# A minibinder on the helical face of an IclR-domain protein

The surface covered by this binder lay near the N-terminus of an IclR helix-turn-helix domain-containing protein, where a helix exposed a nonpolar strip bordered by charged side chains and a neighbouring loop.

Target sequence: MSTETPDPLVRMAITPVLRAAAQRGACITYRDLASEAGIEAPHSIHRTTLALEAMMRDDHAAGRPLLAALAISKRGIPAPGFFQLLRELGRYDGPDEGAEAERHHARELDAALAHWGQPDA

Starting binder, 65 residues: MSAEERRRRVVEYYRRVRELGKEKGVSANFLRIMRRQLERGEKNEAALREFEKSLDDIERYLRAQ

At the outset, target Met12 was surrounded by Ile33, Met34 and Gln37 from the binder's second helix and Phe51, Ser54 and Ile58 from its third. Binder Val26, Phe30, Met34 and Ile58 covered target Leu9. All structures and changes in binding described here were computed, not measured.

## Step 1

The binder was modified through p.Met34Ile, and its predicted affinity fell sharply. Met34, in helix 2, had rested against target Leu9 and Met12; the variant could not be placed reliably. Shorter, β-branched isoleucine probably lacked methionine's reach and flexibility.

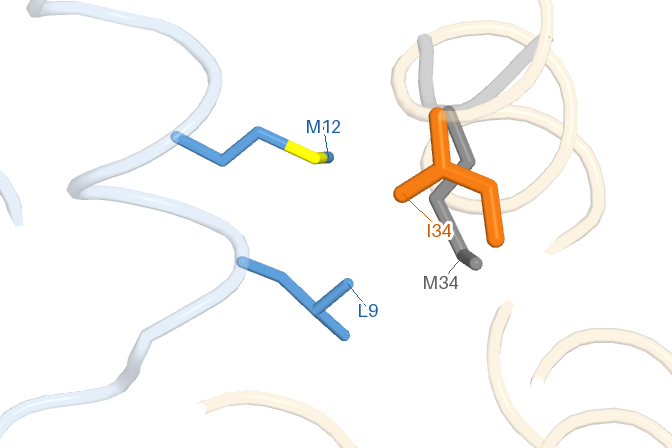
Binder p.Met34Ile overlaid on the earlier pose, with the old side chain gray, the new one orange, and target Leu9 and Met12 blue. Here and below, any dashes link polar atoms that lie close in one sampled model; the text counts only contacts that most of the models share.

## Step 2

p.Ser54Asn on the binder: predicted binding was far down against the running best. The small helix 3 serine had adjoined target Met12, and no dependable binding mode remained. A larger polar amide may have been hard to accommodate beside that nonpolar side chain.

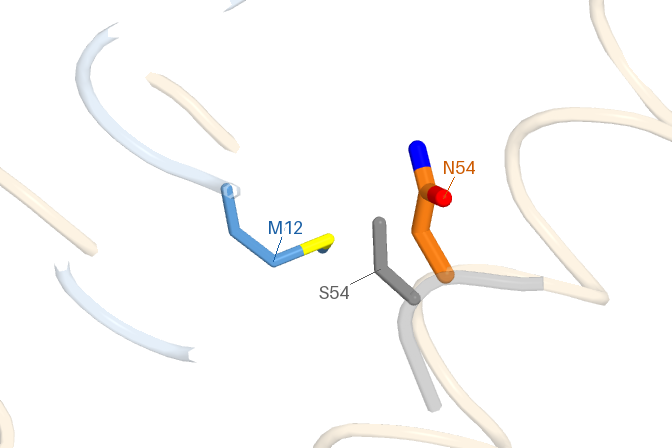
Binder p.Ser54Asn beside target Met12.

## Step 3

With p.Arg40Leu + p.Asn44Asp + p.Ala46Ser + p.Asp57Glu, the modelled complex seemed more tightly bound, and this variant became the running best. In helix 3, Ser46 gained a hydrogen bond to target Arg19. Whereas Asp57 had only grazed target Pro8, the longer Glu57 formed a salt bridge with target Arg11, despite the like charge of target Asp58 nearby. Binder Leu40 and Asp44 made no persistent contact. The new polar pairings plausibly helped, but no mutation was tested alone.

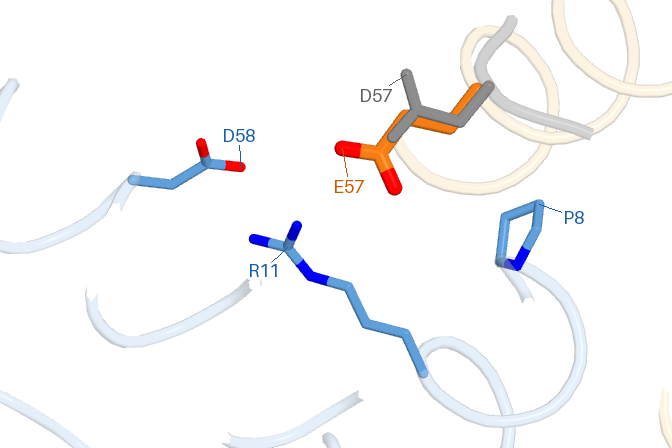
Binder p.Asp57Glu with target Pro8, Arg11 and Asp58.

## Step 4

The mutation p.Asn29Glu altered helix 2, and computed affinity fell. Asn29 had hydrogen-bonded to the backbone of target Gly38 and leaned on Glu40. Glutamate instead paired with target Arg47, and the binder shifted: its Val26 left target Leu9, and its Phe30 left target Val10 and Ile39. The salt bridge apparently did not repay those losses.

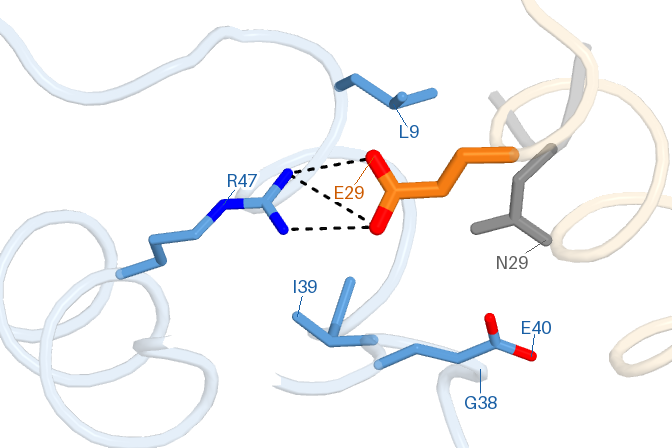
Binder p.Asn29Glu with target Gly38, Glu40 and Arg47.

## Step 5

p.Tyr61Leu on the binder: expected binding dropped far below the running best. Tyr61, near the end of helix 3, had covered target Thr5 and Pro8, and the leucine variant found no convincing position. Aromatic rings pack well against proline, which may explain why hydrophobicity alone was insufficient.

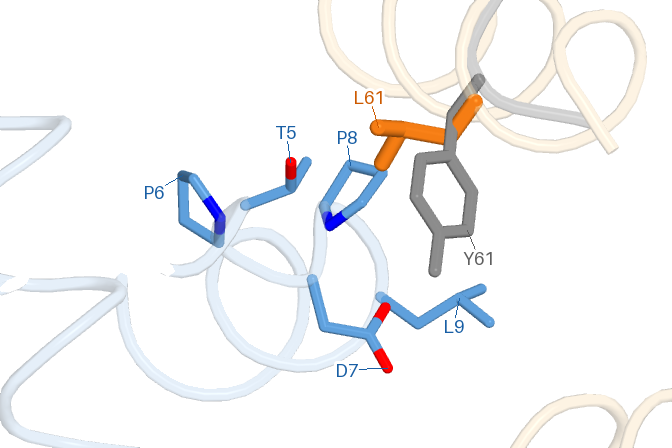
Binder p.Tyr61Leu overlaid on the earlier pose, near target Thr5 and Pro8.

## Step 6

With p.Phe30Lys, the predicted complex seemed more loosely bound. Phe30 had spanned target Leu9, Val10 and Ile39. Lysine kept Leu9 and formed a salt bridge with target Asp7, but approached the positive target Arg47. Elsewhere, binder Ser27 and Tyr61 gained contacts while Ser46 and Ser54 lost theirs. Reduced nonpolar coverage and repulsion probably outweighed the gains.

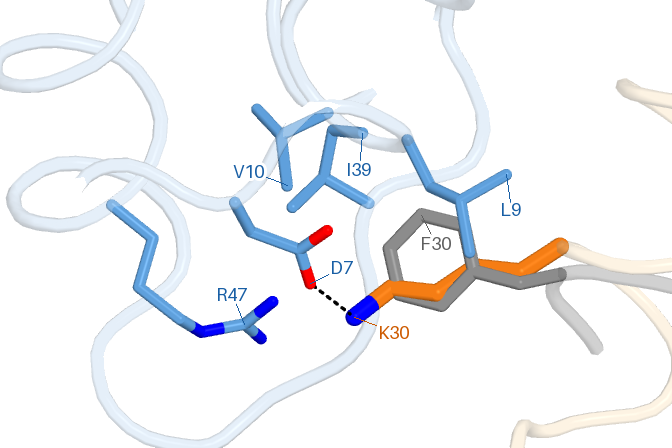
Binder p.Phe30Lys among target Asp7, Leu9, Val10, Ile39 and Arg47.

## Step 7

The binder received p.Arg36Gln, and its predicted affinity rose, so the mutation was carried forward. Neither side chain at this helix 2 position engaged the target consistently, leaving the gain unexplained by contacts.

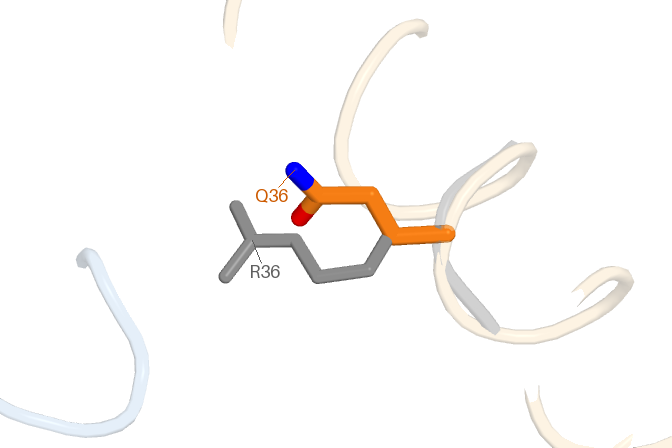
Binder p.Arg36Gln, with no target residue close enough to draw.

## Step 8

p.Asn29Tyr + p.Phe30Tyr + p.Ser46Asn + p.Ser54Thr on the binder: computed binding was down against the running best. Tyr29 bonded to the target backbone at Ala37 instead of Gly38, and Tyr30 exchanged target Val10 and Ile39 for Met12. Asn46 lost the bond to target Arg19, while Thr54 stayed against Met12. Binder Val26, Met34 and Gln37 also lost packing contacts. The cost could not be assigned to one mutation.

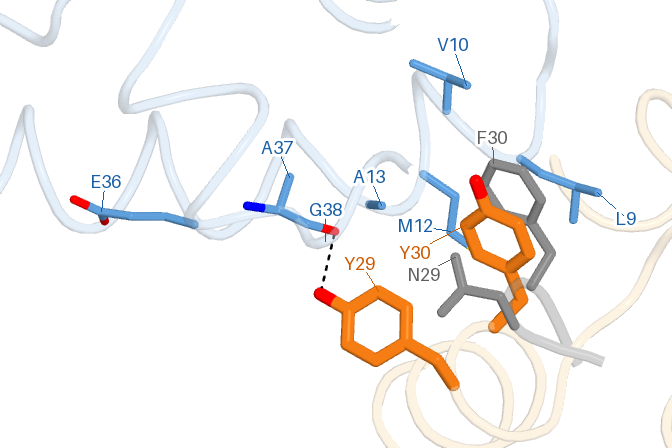
Binder p.Asn29Tyr + p.Phe30Tyr with target Leu9, Met12, Ala37 and Gly38.

## Step 9

With p.Val26Leu + p.Ile33Asn + p.Gln37Ser + p.Glu50Tyr, the modelled complex seemed far more loosely bound, and its arrangement became uncertain. In the running best, Val26 touched target Leu9, Ile33 covered target Met12 and Ala13, Gln37 met target Met12 and Pro16, and Glu50 lay against target Thr15. Making position 33 polar was one plausible cause among the four.

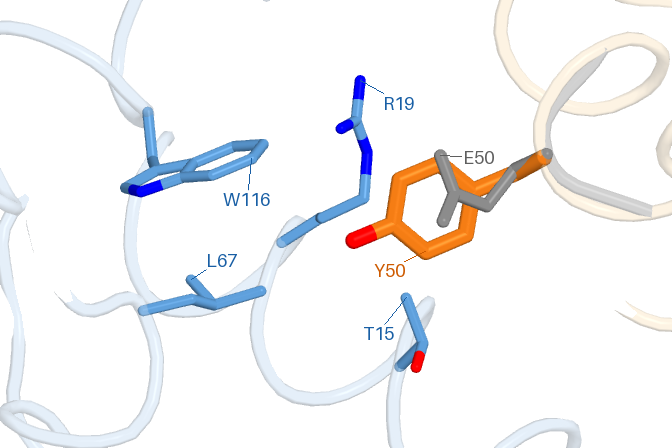
Binder p.Glu50Tyr overlaid on the earlier pose, near target Thr15, Arg19 and Trp116.

## Step 10

Helix 3 was modified through p.Glu50Trp, and predicted affinity rose greatly, giving a new running best. Glutamate had rested on target Thr15. Tryptophan lay against target Arg19 and Trp116 and hydrogen-bonded to the backbone of Ala121. Binder Ser46 gained a bond to the target backbone at Asp120, as did binder Arg49 at Asp120 and Ala121. The indole, offering both a broad face and an NH donor, seemingly helped engage the target's C-terminal tail.

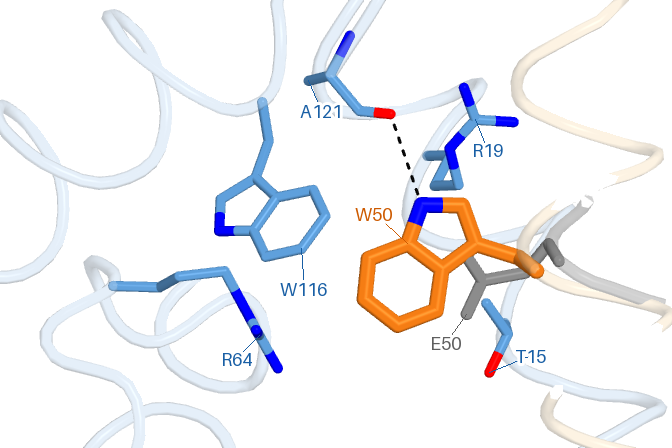
Binder p.Glu50Trp with target Thr15, Arg19, Trp116 and Ala121.

## Step 11

p.Phe30Tyr on the binder: predicted binding was about flat, and the running best kept phenylalanine. Tyrosine retained target Leu9 and hydrogen-bonded to Arg47 but gave up Val10 and Ile39. The polar gain and nonpolar loss appeared to cancel.

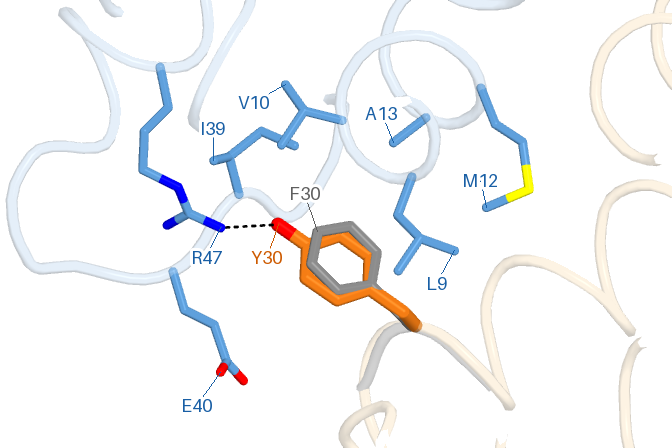
Binder p.Phe30Tyr with target Leu9, Val10, Ile39 and Arg47.

## Step 12

With p.Phe30Asp, the computed complex seemed much more loosely bound. Aspartate touched target Leu9 and paired with Arg47, but sat near the negative Asp7. The binder moved, its Ile33 sliding from target Met12 and Ala13 to Leu9, Gly38 and Ile39, and its Val26 leaving Leu9. Together with lysine and tyrosine, this suggested that the site suited a ring better than either charge.

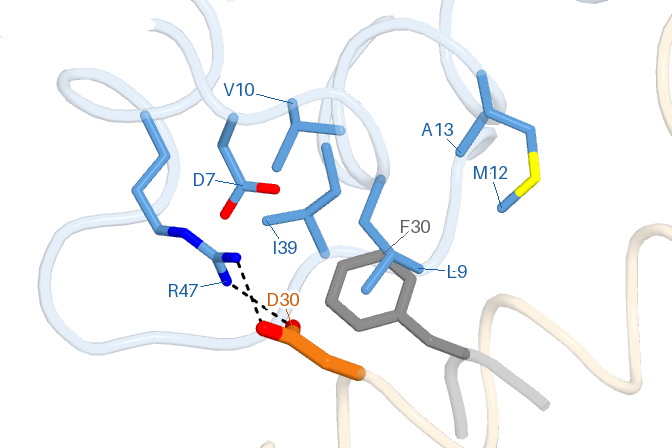
Binder p.Phe30Asp with target Asp7, Leu9 and Arg47.

## Step 13

The mutation p.Gln37Ile changed helix 2, and expected affinity fell steeply. Isoleucine preserved glutamine's packing against target Met12 and Pro16, but not its hydrogen bond to the Met12 backbone. Binder Trp50 gained target Thr15, whereas binder Asn29 lost target Glu40, and binder Ser46 and Arg49 released target Asp120. The amide may have held the wider interface in register.

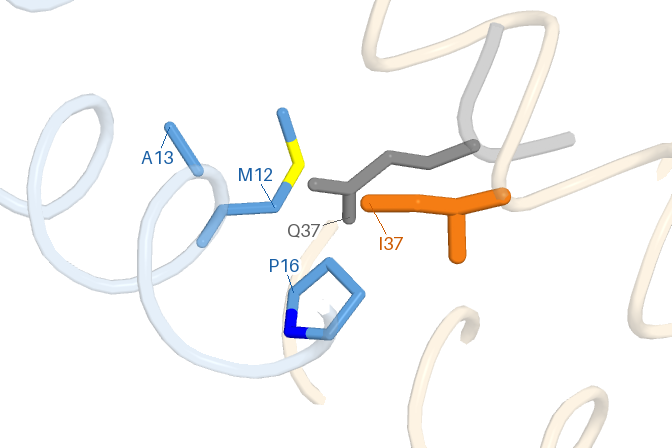
Binder p.Gln37Ile with target Met12, Ala13 and Pro16.

## Step 14

p.Gln37Tyr on the binder: modelled binding was far down against the running best, with no trustworthy docking. Tyrosine can donate a hydrogen bond, but its bulky ring probably could not reproduce glutamine's approach to the backbone of target Met12.

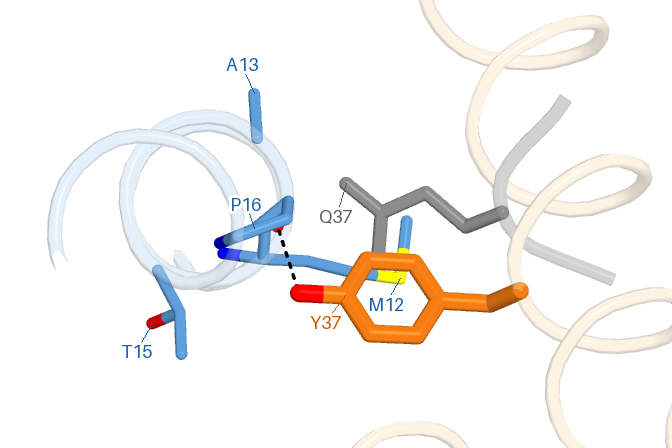
Binder p.Gln37Tyr near target Met12, Thr15 and Pro16.

## Step 15

With p.Leu40Ile + p.Asp44Glu + p.Phe51Gln + p.Ile58Val, the predicted complex seemed far looser and lacked a well-defined geometry. By this stage Leu40 rested on target Pro16, while loop residue Asp44 only brushed the target. Phe51 and Ile58 both enclosed target Met12, with Ile58 also reaching Pro8 and Leu9. Thinning that nonpolar enclosure was a likely, though unisolated, cause.

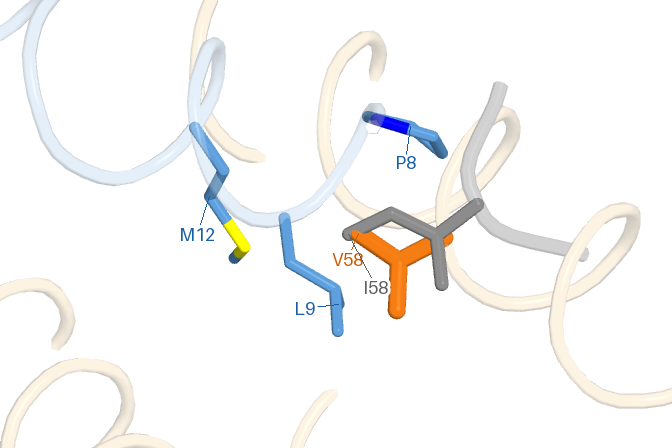
Binder p.Ile58Val with target Pro8, Leu9 and Met12.

## Step 16

The binder was modified through p.Met34Leu + p.Trp50Phe + p.Ile58Val + p.Tyr61Ile, and computed affinity fell heavily. No credible complex emerged. The original side chains had together covered target Pro8, Leu9, Met12, Arg19 and Trp116, and phenylalanine lacked the indole's hydrogen-bond donor. Every replacement was hydrophobic, suggesting that shape mattered too, although individual effects were unresolved.

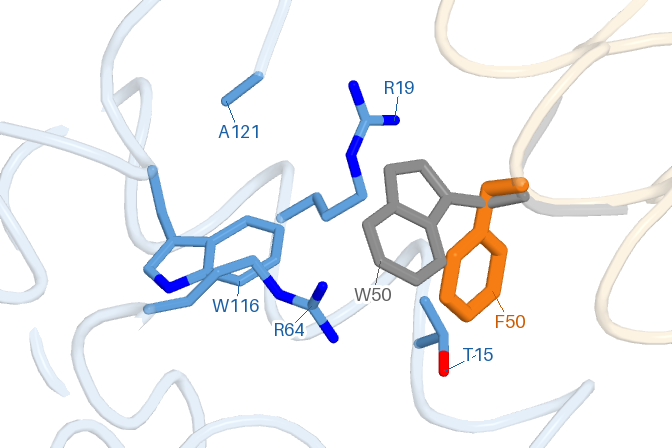
Binder p.Trp50Phe overlaid on the earlier pose, near target Arg19, Trp116 and Ala121.

## Step 17

p.Asn29Ser + p.Met34Leu + p.Phe51Tyr + p.Glu57Lys on the binder: predicted binding sank far below the running best, and placement was unreliable. The mutations altered the hydrogen-bond partner of target Gly38, two neighbours of target Met12, and the charge facing target Arg11. Lysine might have repelled that arginine, but its share could not be separated.

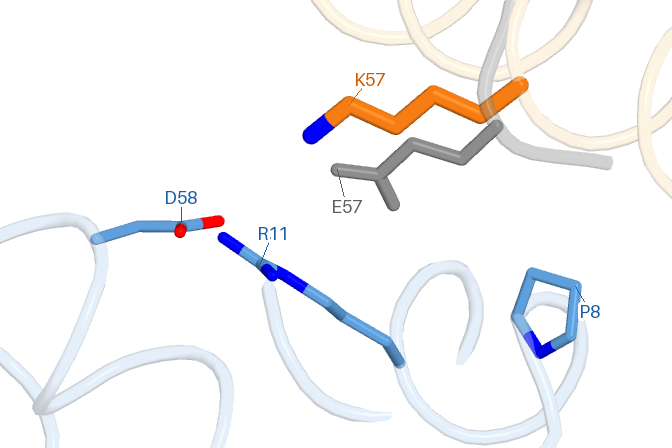
Binder p.Glu57Lys with target Pro8, Arg11 and Asp58.

## Step 18

With p.Tyr61Lys, the modelled complex seemed much more loosely bound. Tyrosine had lain against target Pro8, and the variant had no clear orientation. Like leucine, lysine offered no flat ring, strengthening the inference that this proline favored an aromatic partner.

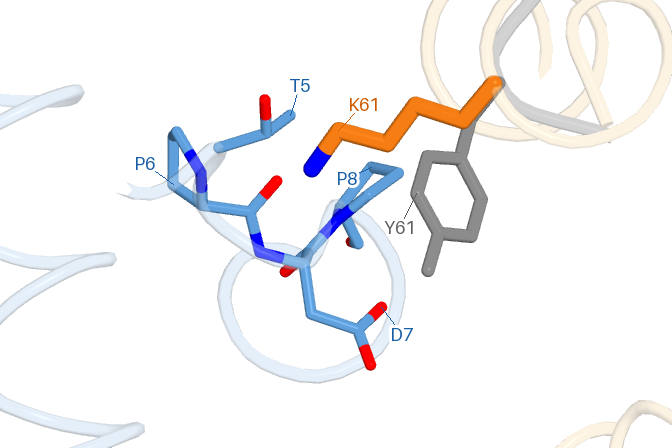
Binder p.Tyr61Lys overlaid on the earlier pose, near target Asp7 and Pro8.

## Step 19

The binder received p.Asn29Tyr, and its predicted affinity fell sharply. Asparagine had fitted against target Gly38 and Glu40; with tyrosine, no reliable fit was found. Tyrosine had been accommodated alongside other mutations in step 8, also with weaker predicted binding. Taken with glutamate, this suggested that a compact amide suited the target loop.

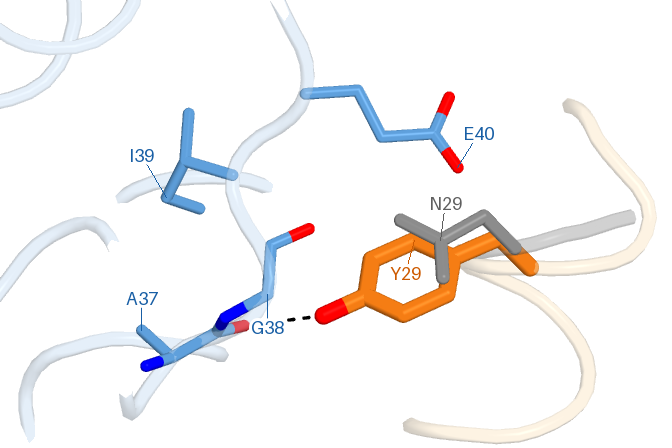
Binder p.Asn29Tyr beside target Ala37, Gly38, Ile39 and Glu40.

## The resulting design and the target's preferences

The best design came from step 10 and carried p.Arg36Gln + p.Arg40Leu + p.Asn44Asp + p.Ala46Ser + p.Glu50Trp + p.Asp57Glu. It was predicted to bind far better than the starting binder, through a confidently modelled interface.

Final binder: MSAEERRRRVVEYYRRVRELGKEKGVSANFLRIMRQQLELGEKDESALRWFEKSLDEIERYLRAQ

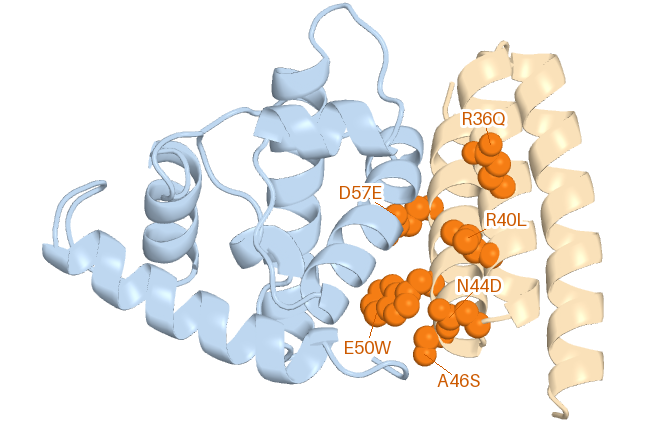
The final complex, with the target pale blue, the binder pale orange, and side chains that differ from the start as orange spheres.

The predictions favored a close, largely nonpolar enclosure of target Met12 by binder Ile33, Met34, Phe51 and Ile58, completed by a small Ser54. They favored rings at binder position 30, where phenylalanine or tyrosine joined Val26 over target Leu9, and at position 61, against target Pro8. The binder amides Asn29 and Gln37 supplied hydrogen bonds to the target backbone.

The largest predicted gain came from binder Trp50, which met target Arg19 and Trp116 and, with binder Ser46 and Arg49, held the target's tail. Binder Leu40 and Glu57 complemented target Pro16 and Arg11, although their separate contributions were unknown. Glutamine was favored over arginine at binder position 36 without any evident contact.

The predictions disfavored charge at binder position 30, isoleucine at 34, asparagine at 54, loss of the ring at 61, and every replacement tried for the amides at 29 and 37. New salt bridges did not improve modelled binding when they came at the expense of nonpolar packing.